# Mutating a nanobody against a bacterial translation initiation inhibitor

Target, a translation initiation inhibitor from bacteria: MKQIIATQQAPAAIGPYSQGTAYGEMVYTSGQLPLVPETMQFVEGGIKEQARQSLENLKAVLEASGAGLDTVLKTTCFLSDMENFVAFNEVYTEVFGTENAPARSCVEAARLPKDALVEVEAIAYKK

Starting nanobody (numbered sequentially, not by an antibody scheme): QVQLQESGGGLVQAGESLRLSCAASGGSFSQIKEGWFRQAPGKEREFVASIRYADGSTYAMDFVKGRFTISRDNSKNTLYLQMNSLKPEDTAVYYCAAIYIFDADAEWDVELYWGQGTQVTVSS

A model of the two together, with the target as the first chain:
């Protein structure tokens, strides 16, 4: 049976989607925008601040499912501008490291919701 | 226009209790959640606790967990913060906040509203 993942430690779902879903050991997250969960406003700052917030939101959804950053198999990263890739990648590396890092796609999107600079989703397994 | 009005602040001694209230008025909106923040002199505003409108579930930061309880009276459209076992480090201006969806057809139009704040002072 499909499991619905919800936590108050990540931005509330405000549309026809769940923060995450799971089936068996597999966990799928919605794309995480750089919203501060407590205010539902974008974190102040540029790509590095937004990347940190997006990845913190991702971590919260994963942990609510029994997964974690260390059990992520694949990330998909959307940037509003590939000129931000190096800065994004610095923050991403702080979070996932260089050893045993997840598979990754990183692409430029024409426009992200509410003009976010970044959105990250993940596929993971439960610990 | 959404308006939030805090009340219930004051001067108390360490170990005592206060209950803050936040009355909401104005507009016809779908709320997502409401919460309390605080700001001590010279510090940034920090989150304290929140409650989801849909199911009444609550969340509180570790530094207040077990001491502060957030609740809501839907009939009075009023948010509460029960603060027990107060400590001098709880001294701050306390702000209520509400997160609303504005016009459901414009589904990403989420707005944050603040009250004007109420002072809580805890003496040792």
């Amino acid at each position: 049976m499909k499991q619905i993942i919800a936590t108050q430690q990540a931005p509330a779902a405000i549309g026809p989607y769940s923060q995450g879903t799971a089936y068996g050991e597999m966990v799928y997250t919605s794309g995480q925008l750089p919203l501060v969960p407590e205010t539902m406003q974008f974190v102040e700052g540029g790509i590095k601040e937004q990347a940190r917030q997006s990845l913190e939101n991702l971590k919260a959804v994963l942990e609510a499912s029994g997964a974690g950053l260390d059990t992520v198999l694949k990330t998909t990263c959307f940037l509003s501008d590939m000129e931000n890739f190096v800065a994004f990648n610095e923050v991403y590396t702080e979070v996932f490291g260089t050893e045993n890092a997840p598979a990754r796609s990183c692409v430029e999107a024409a426009r992200l919701p509410k003009d976010a600079l970044v959105e990250v989703e993940a596929i993971a397994y439960k610990k | 226009q959404v308006q939030l009005q805090e009340s219930g602040g004051g001067l108390v001694q360490a170990g005592e209790s206060l209950r803050l209230s936040c009355a909401a008025s104005g507009g016809s909106f779908s709320q997502i959640k409401e919460g309390w923040f605080r700001q001590a002199p010279g510090k940034e505003r920090e989150f304290v606790a929140s409650i989801r409108y849909a199911d009444g579930s609550t969340y509180a930061m570790d530094f207040v967990k077990g001491r502060f309880t957030i609740s809501r009276d839907n009939s009075k459209n009023t948010l509460y913060l029960q603060m027990n076992s107060l400590k001098p480090e709880d001294t701050a201006v306390y702000y209520c906040a509400a997160i609303y969806i504005f016009d459901a057809d414009a589904e990403w139009d989420v707005e944050l509203y603040w009250g004007q704040g109420t002072q809580v002072t805890v003496s040792s």

All structures and outcomes here are model predictions rather than experimental results.

## Variant 1

The nanobody received R to Y at position 52, W to D at 108, D to I at 109 and V to W at 110. Computed binding stayed about level, so the starting design remained the current lead.

Y52 packed against target Q8 and A12, and I109 against target I14. W110 reached beyond target I14 to L35, M40 and K114. D108 traded tryptophan's packing and backbone hydrogen bond for a salt bridge to target K114, so gains and losses may have cancelled.

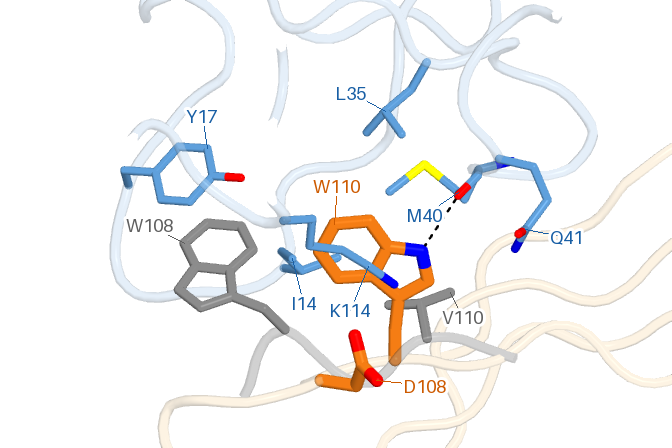
V to W at 110 and W to D at 108 near target I14, M40 and K114, with old side chains gray, new ones orange and target residues blue. In every panel, a dashed line is a polar contact in that particular model; the text follows the consensus of the predictions, so the two can differ.

## Variant 2

With T to Q at position 58, Y to T at 59, I to Y at 99 and W to L at 108, the nanobody was predicted to bind worse. It could not be placed reliably, leaving its new contacts unknown. Shrinking two aromatics may have cost packing, since Y59 had covered target Q8 and Q9, and W108 target I14 and K114.

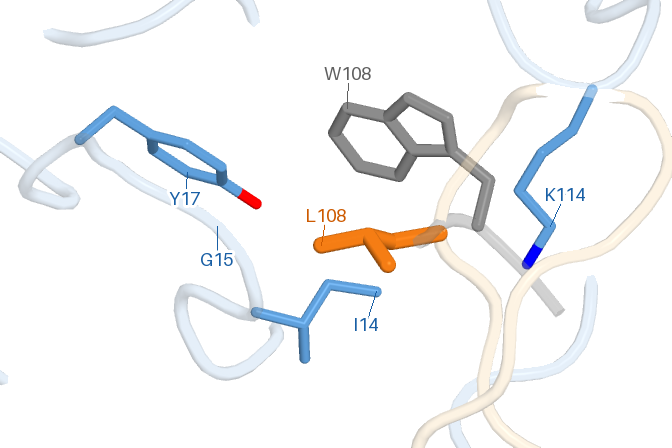
W to L at 108 near target I14 and K114.

## Variant 3

Next came I to T at position 32, S to R at 50, S to V at 57 and D to L at 109. Computed binding went down sharply, and no dependable complex emerged. Valine lacks the hydroxyl that S57 offered target Q8, and arginine at 50 might crowd that same glutamine.

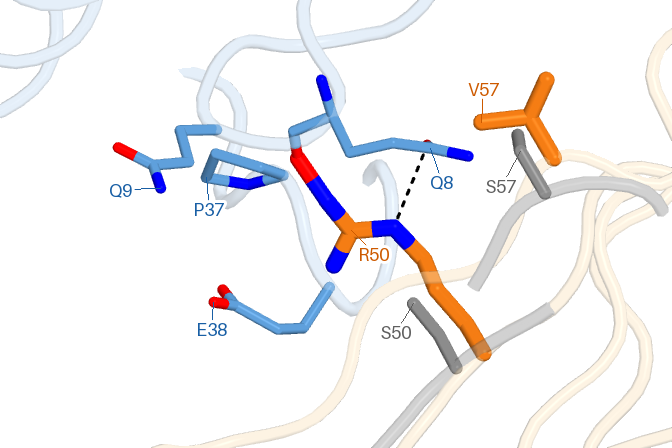
S to R at 50 and S to V at 57 near target Q8 and E38.

## Variant 4

The pair F to Y at position 29 and Q to L at 31 was predicted to bind better and became the current lead. Neither CDR1 position touched the target consistently, before or after. Binder D109 gained a salt bridge to target K114, suggesting an indirect effect.

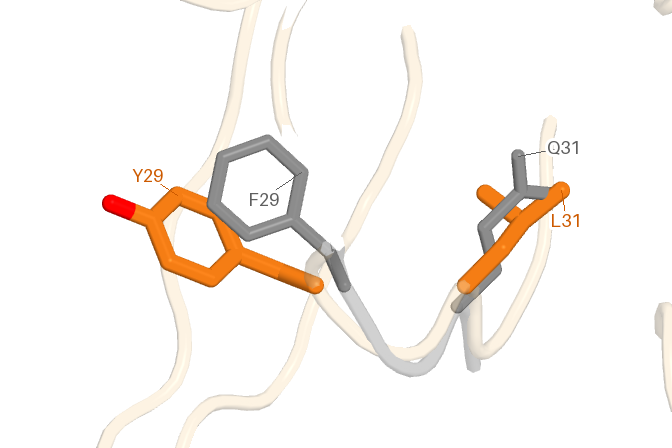
F to Y at 29 and Q to L at 31, with no target residue close enough to draw.

## Variant 5

Mutating I to R at position 32 and Y to Q at 59 sent computed binding far down, leaving the binding mode uncertain. I32 had rested on target I14, while Y59 covered target Q8 and hydrogen-bonded to Q9. Flexible polar side chains probably replaced that packing poorly.

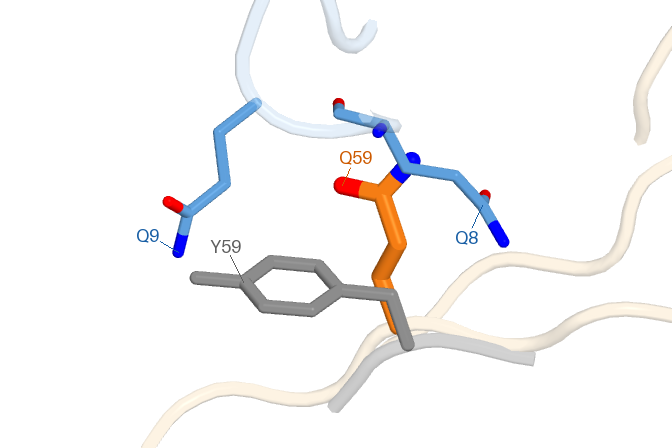
Y to Q at 59, overlaid on the earlier pose, near target Q8 and Q9.

## Variant 6

R to L at position 52 raised computed binding and was carried forward. Both side chains only grazed target Q8 and A12 from CDR2, so the contacts did not explain the gain.

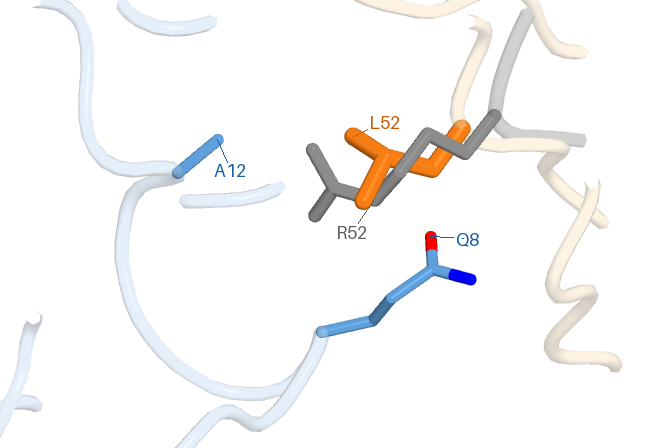
R to L at 52 near target Q8 and A12.

## Variant 7

A to P at position 104 left predicted binding essentially unchanged and was not kept. This CDR3 position made no lasting target contact with either side chain.

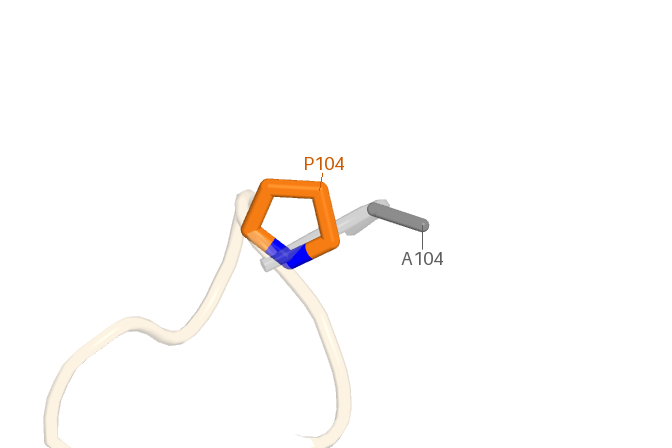
A to P at 104, with no target residue in drawing range.

## Variant 8

This variant combined S to T at position 50, L to Q at 52, I to T at 99 and E to Q at 107. It was predicted to bind much worse and gave no trustworthy structure.

In the current lead, S50 hydrogen-bonded to target Q8, I99 lay against target T39 and M40, and E107 formed a salt bridge with target R111. Disrupting any of these could have contributed.

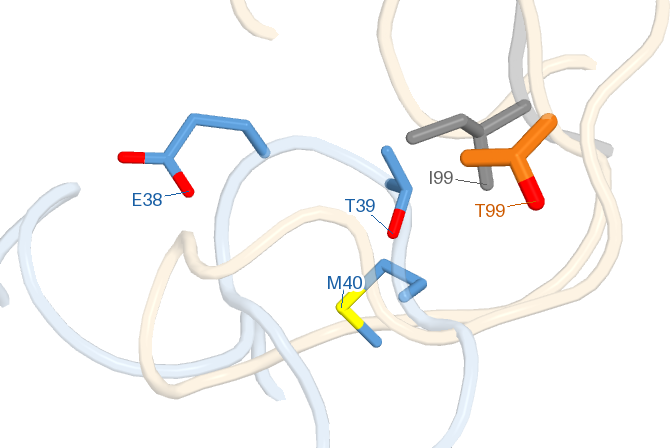
I to T at 99, overlaid on the earlier pose, near target T39 and M40.

## Variant 9

After I to V at position 99 and E to P at 107, computed binding hardly moved, and the current lead stayed. V99 kept target M40 but lost T39, P107 gave up its contacts, and binder T58 gained a backbone hydrogen bond to target Q8. The salt bridge to target R111 therefore looked dispensable.

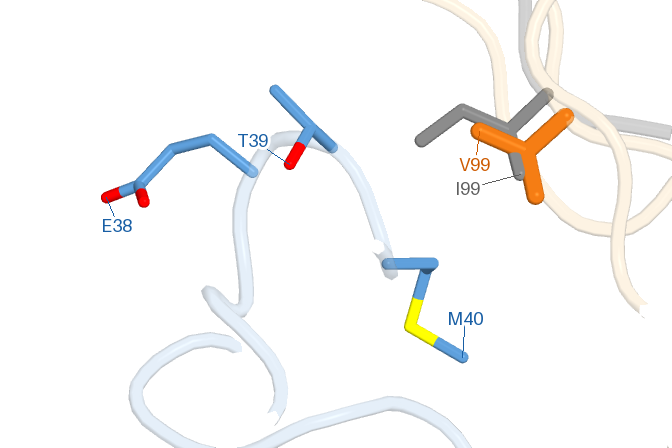
I to V at 99 near target T39 and M40.

## Variant 10

D to E at position 109 was predicted to bind about equally well and was set aside. Both acids formed a salt bridge with target K114, whose flexible side chain presumably accommodated either length.

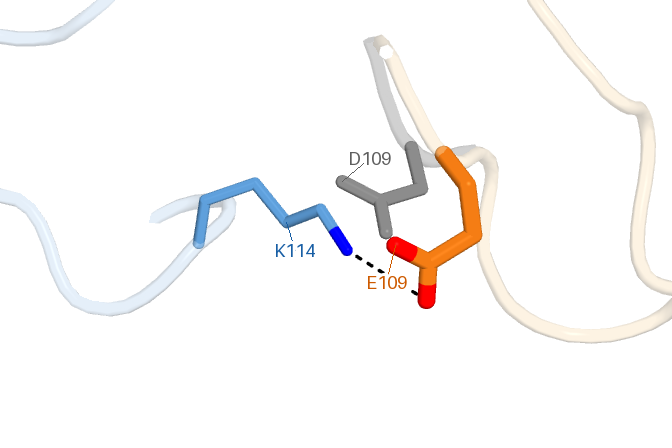
D to E at 109 beside target K114.

## Variant 11

CDR3 took I to L at position 101, F to L at 102, W to Y at 108 and V to F at 110. Computed binding went up, making this the current lead.

V110 had touched only target M40, whereas F110 spanned I14, L35, M40 and K114. Y108 kept the backbone hydrogen bond to target K114 and added packing against I14, L33, P113 and K114. Covering this largely hydrophobic patch plausibly outweighed looser contact at binder 101 and the loss of D109's salt bridge. Position 102 stayed clear of the target.

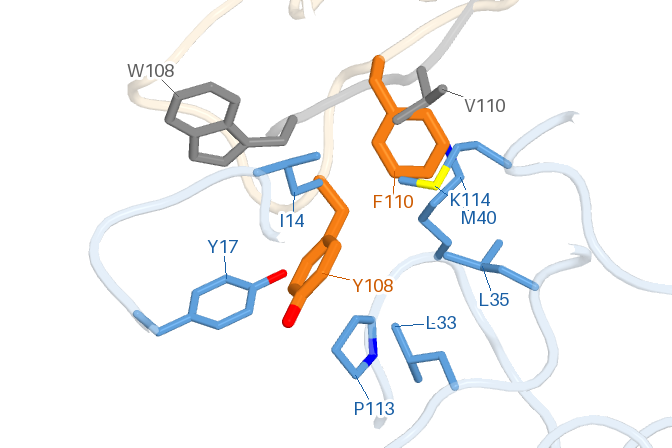
W to Y at 108 and V to F at 110 near target I14, L35, M40 and K114.

## Variant 12

S to A at position 57, T to I at 58, Y to L at 108 and F to V at 110 together lowered computed binding. A57 retained only the backbone hydrogen bond to target Q8, and I58 still just brushed it. L108 packed broadly but lost the hydrogen bond to target K114, while V110 reached only target I14. Any of these losses might have mattered.

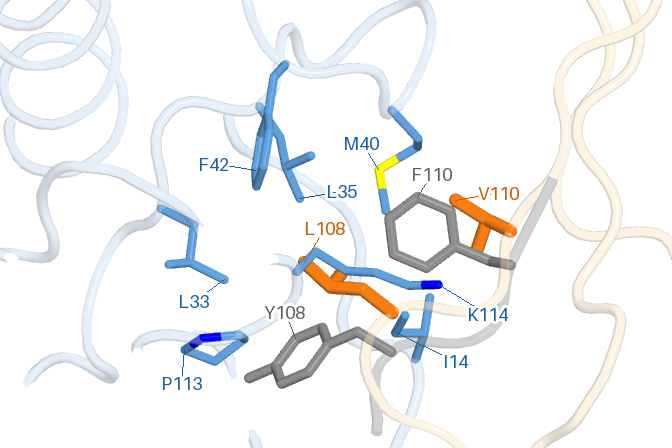
Y to L at 108 and F to V at 110 near target I14, L33 and M40.

## Variant 13

With I to Y at position 99 and Y to F at 108, the design was predicted to bind far worse. Its placement was unreliable, as in variant 2, which also carried Y99. Tyrosine may be too bulky against target T39 and M40, although neither variant tested it alone.

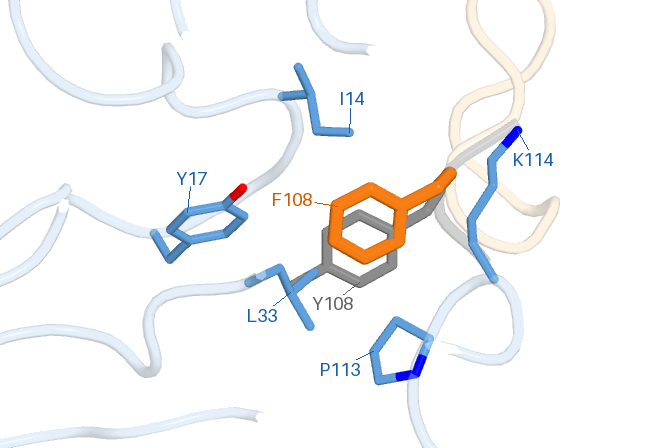
Y to F at 108 near target P113 and K114.

## Variant 14

The mutations were E to D at position 34, A to P at 104, A to D at 106 and E to D at 107. This variant was predicted to bind better and became the current lead.

Only D107 touched the target, making a new contact with G15. Binder L101 settled against target I14, while Y108 left target I14 and L33. CDR3 may have shifted favorably, but no single mutation could be credited, and P104 alone had been neutral.

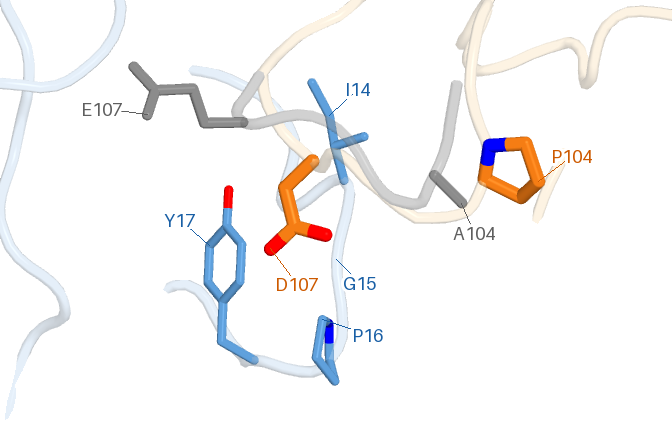
E to D at 107 and A to P at 104 near target I14 and G15, with the old binder overlaid on the new pose.

## Variant 15

S to A at position 50, Y to K at 59, D to L at 107 and L to F at 112 drove computed binding steeply down.

K59 added a salt bridge to target E38, L107 reached target P16, and F112 retained target T39 and Q41. However, A50 lost the hydrogen bond to target Q8, and binder L101 came off target I14. These losses may have contributed, but the contacts did not readily explain so large a drop.

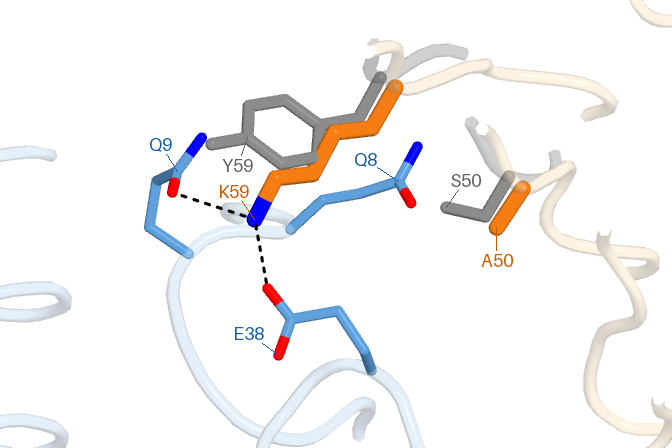
Y to K at 59 and S to A at 50 near target Q8, Q9 and E38.

## Variant 16

Y to N at position 108 with L to W at 112 was predicted to bind much worse, and the model found no convincing arrangement. Asparagine probably could not replace the ring against target P113 and K114, and tryptophan may have crowded target T39 and Q41.

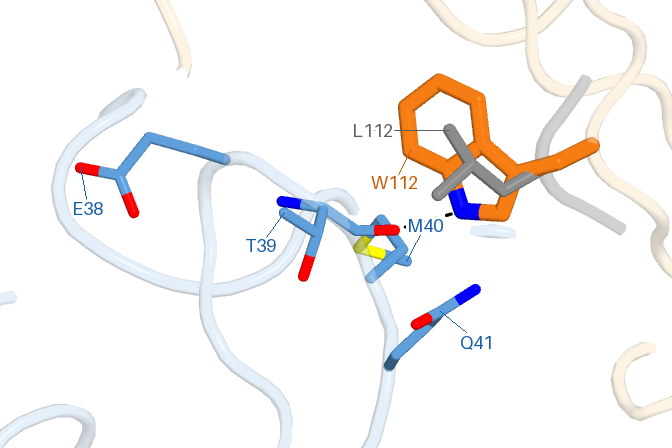
L to W at 112 near target T39 and Q41.

## Variant 17

Following L to K at position 101, D to N at 107, Y to H at 108 and F to Y at 110, computed binding went down a long way.

K101 swapped packing on target I14 for a hydrogen bond to its backbone. Y110 lost target L35 while bonding to the M40 backbone. N107 added target I14, and H108 kept tyrosine's contacts. The new hydrogen bonds may not have repaid the cost of burying polar groups against a hydrophobic surface.

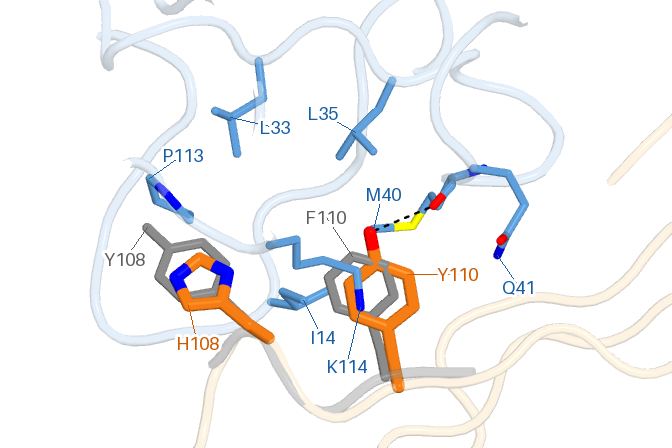
F to Y at 110 and Y to H at 108 near target L35, M40 and K114.

## Variant 18

A to V at position 54 made little difference to computed binding and was not adopted. Neither residue engaged the target steadily from this CDR2 site.

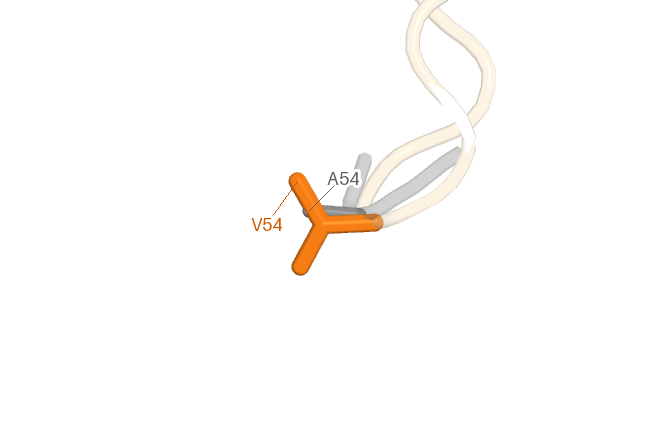
A to V at 54, with no target residue near enough to show.

## What the predictions favored

The best design was variant 14, which also carried the mutations of variants 4, 6 and 11. It was predicted to bind far better than the start, with a confidently modelled interface.

Final sequence: QVQLQESGGGLVQAGESLRLSCAASGGSYSLIKDGWFRQAPGKEREFVASILYADGSTYAMDFVKGRFTISRDNSKNTLYLQMNSLKPEDTAVYYCAAIYLLDPDDDYDFELYWGQGTQVTVSS

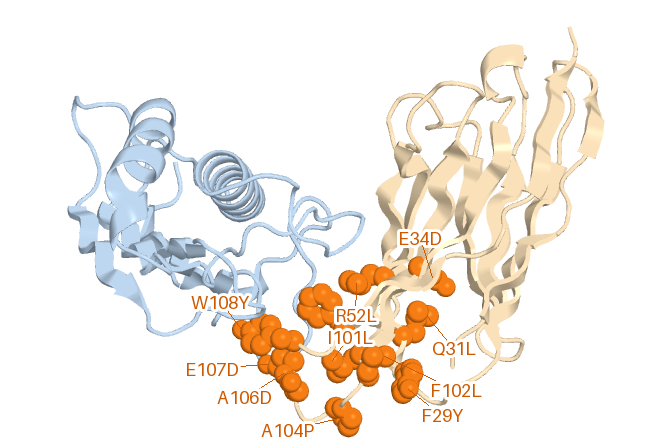
The final complex, with the target pale blue, the binder pale orange and side chains that differ from the start as orange spheres.

The predictions favored hydrophobic cover around target I14, L35, M40, P113 and K114, supplied by aromatic F110 and Y108 and aliphatic I32 and L101. Target Q8 and Q9 suited hydrogen-bonding partners, namely the binder's small hydroxyls S50 and S57 and the aromatic Y59. Along target P37 to Q41, the best design kept aliphatic I99 and L112, framework F37 and F47, and K33's hydrogen bond to the target backbone.

Variants fared worse when they put positive charge beside target I14, replaced binder S50, S57 or Y59, or placed aromatics at binder 99 or 112. Those mutations came in groups, so each warning is tentative. Extra salt bridges and hydrogen bonds did not guarantee better predicted binding, while some changes at or beyond the edge of the interface improved it.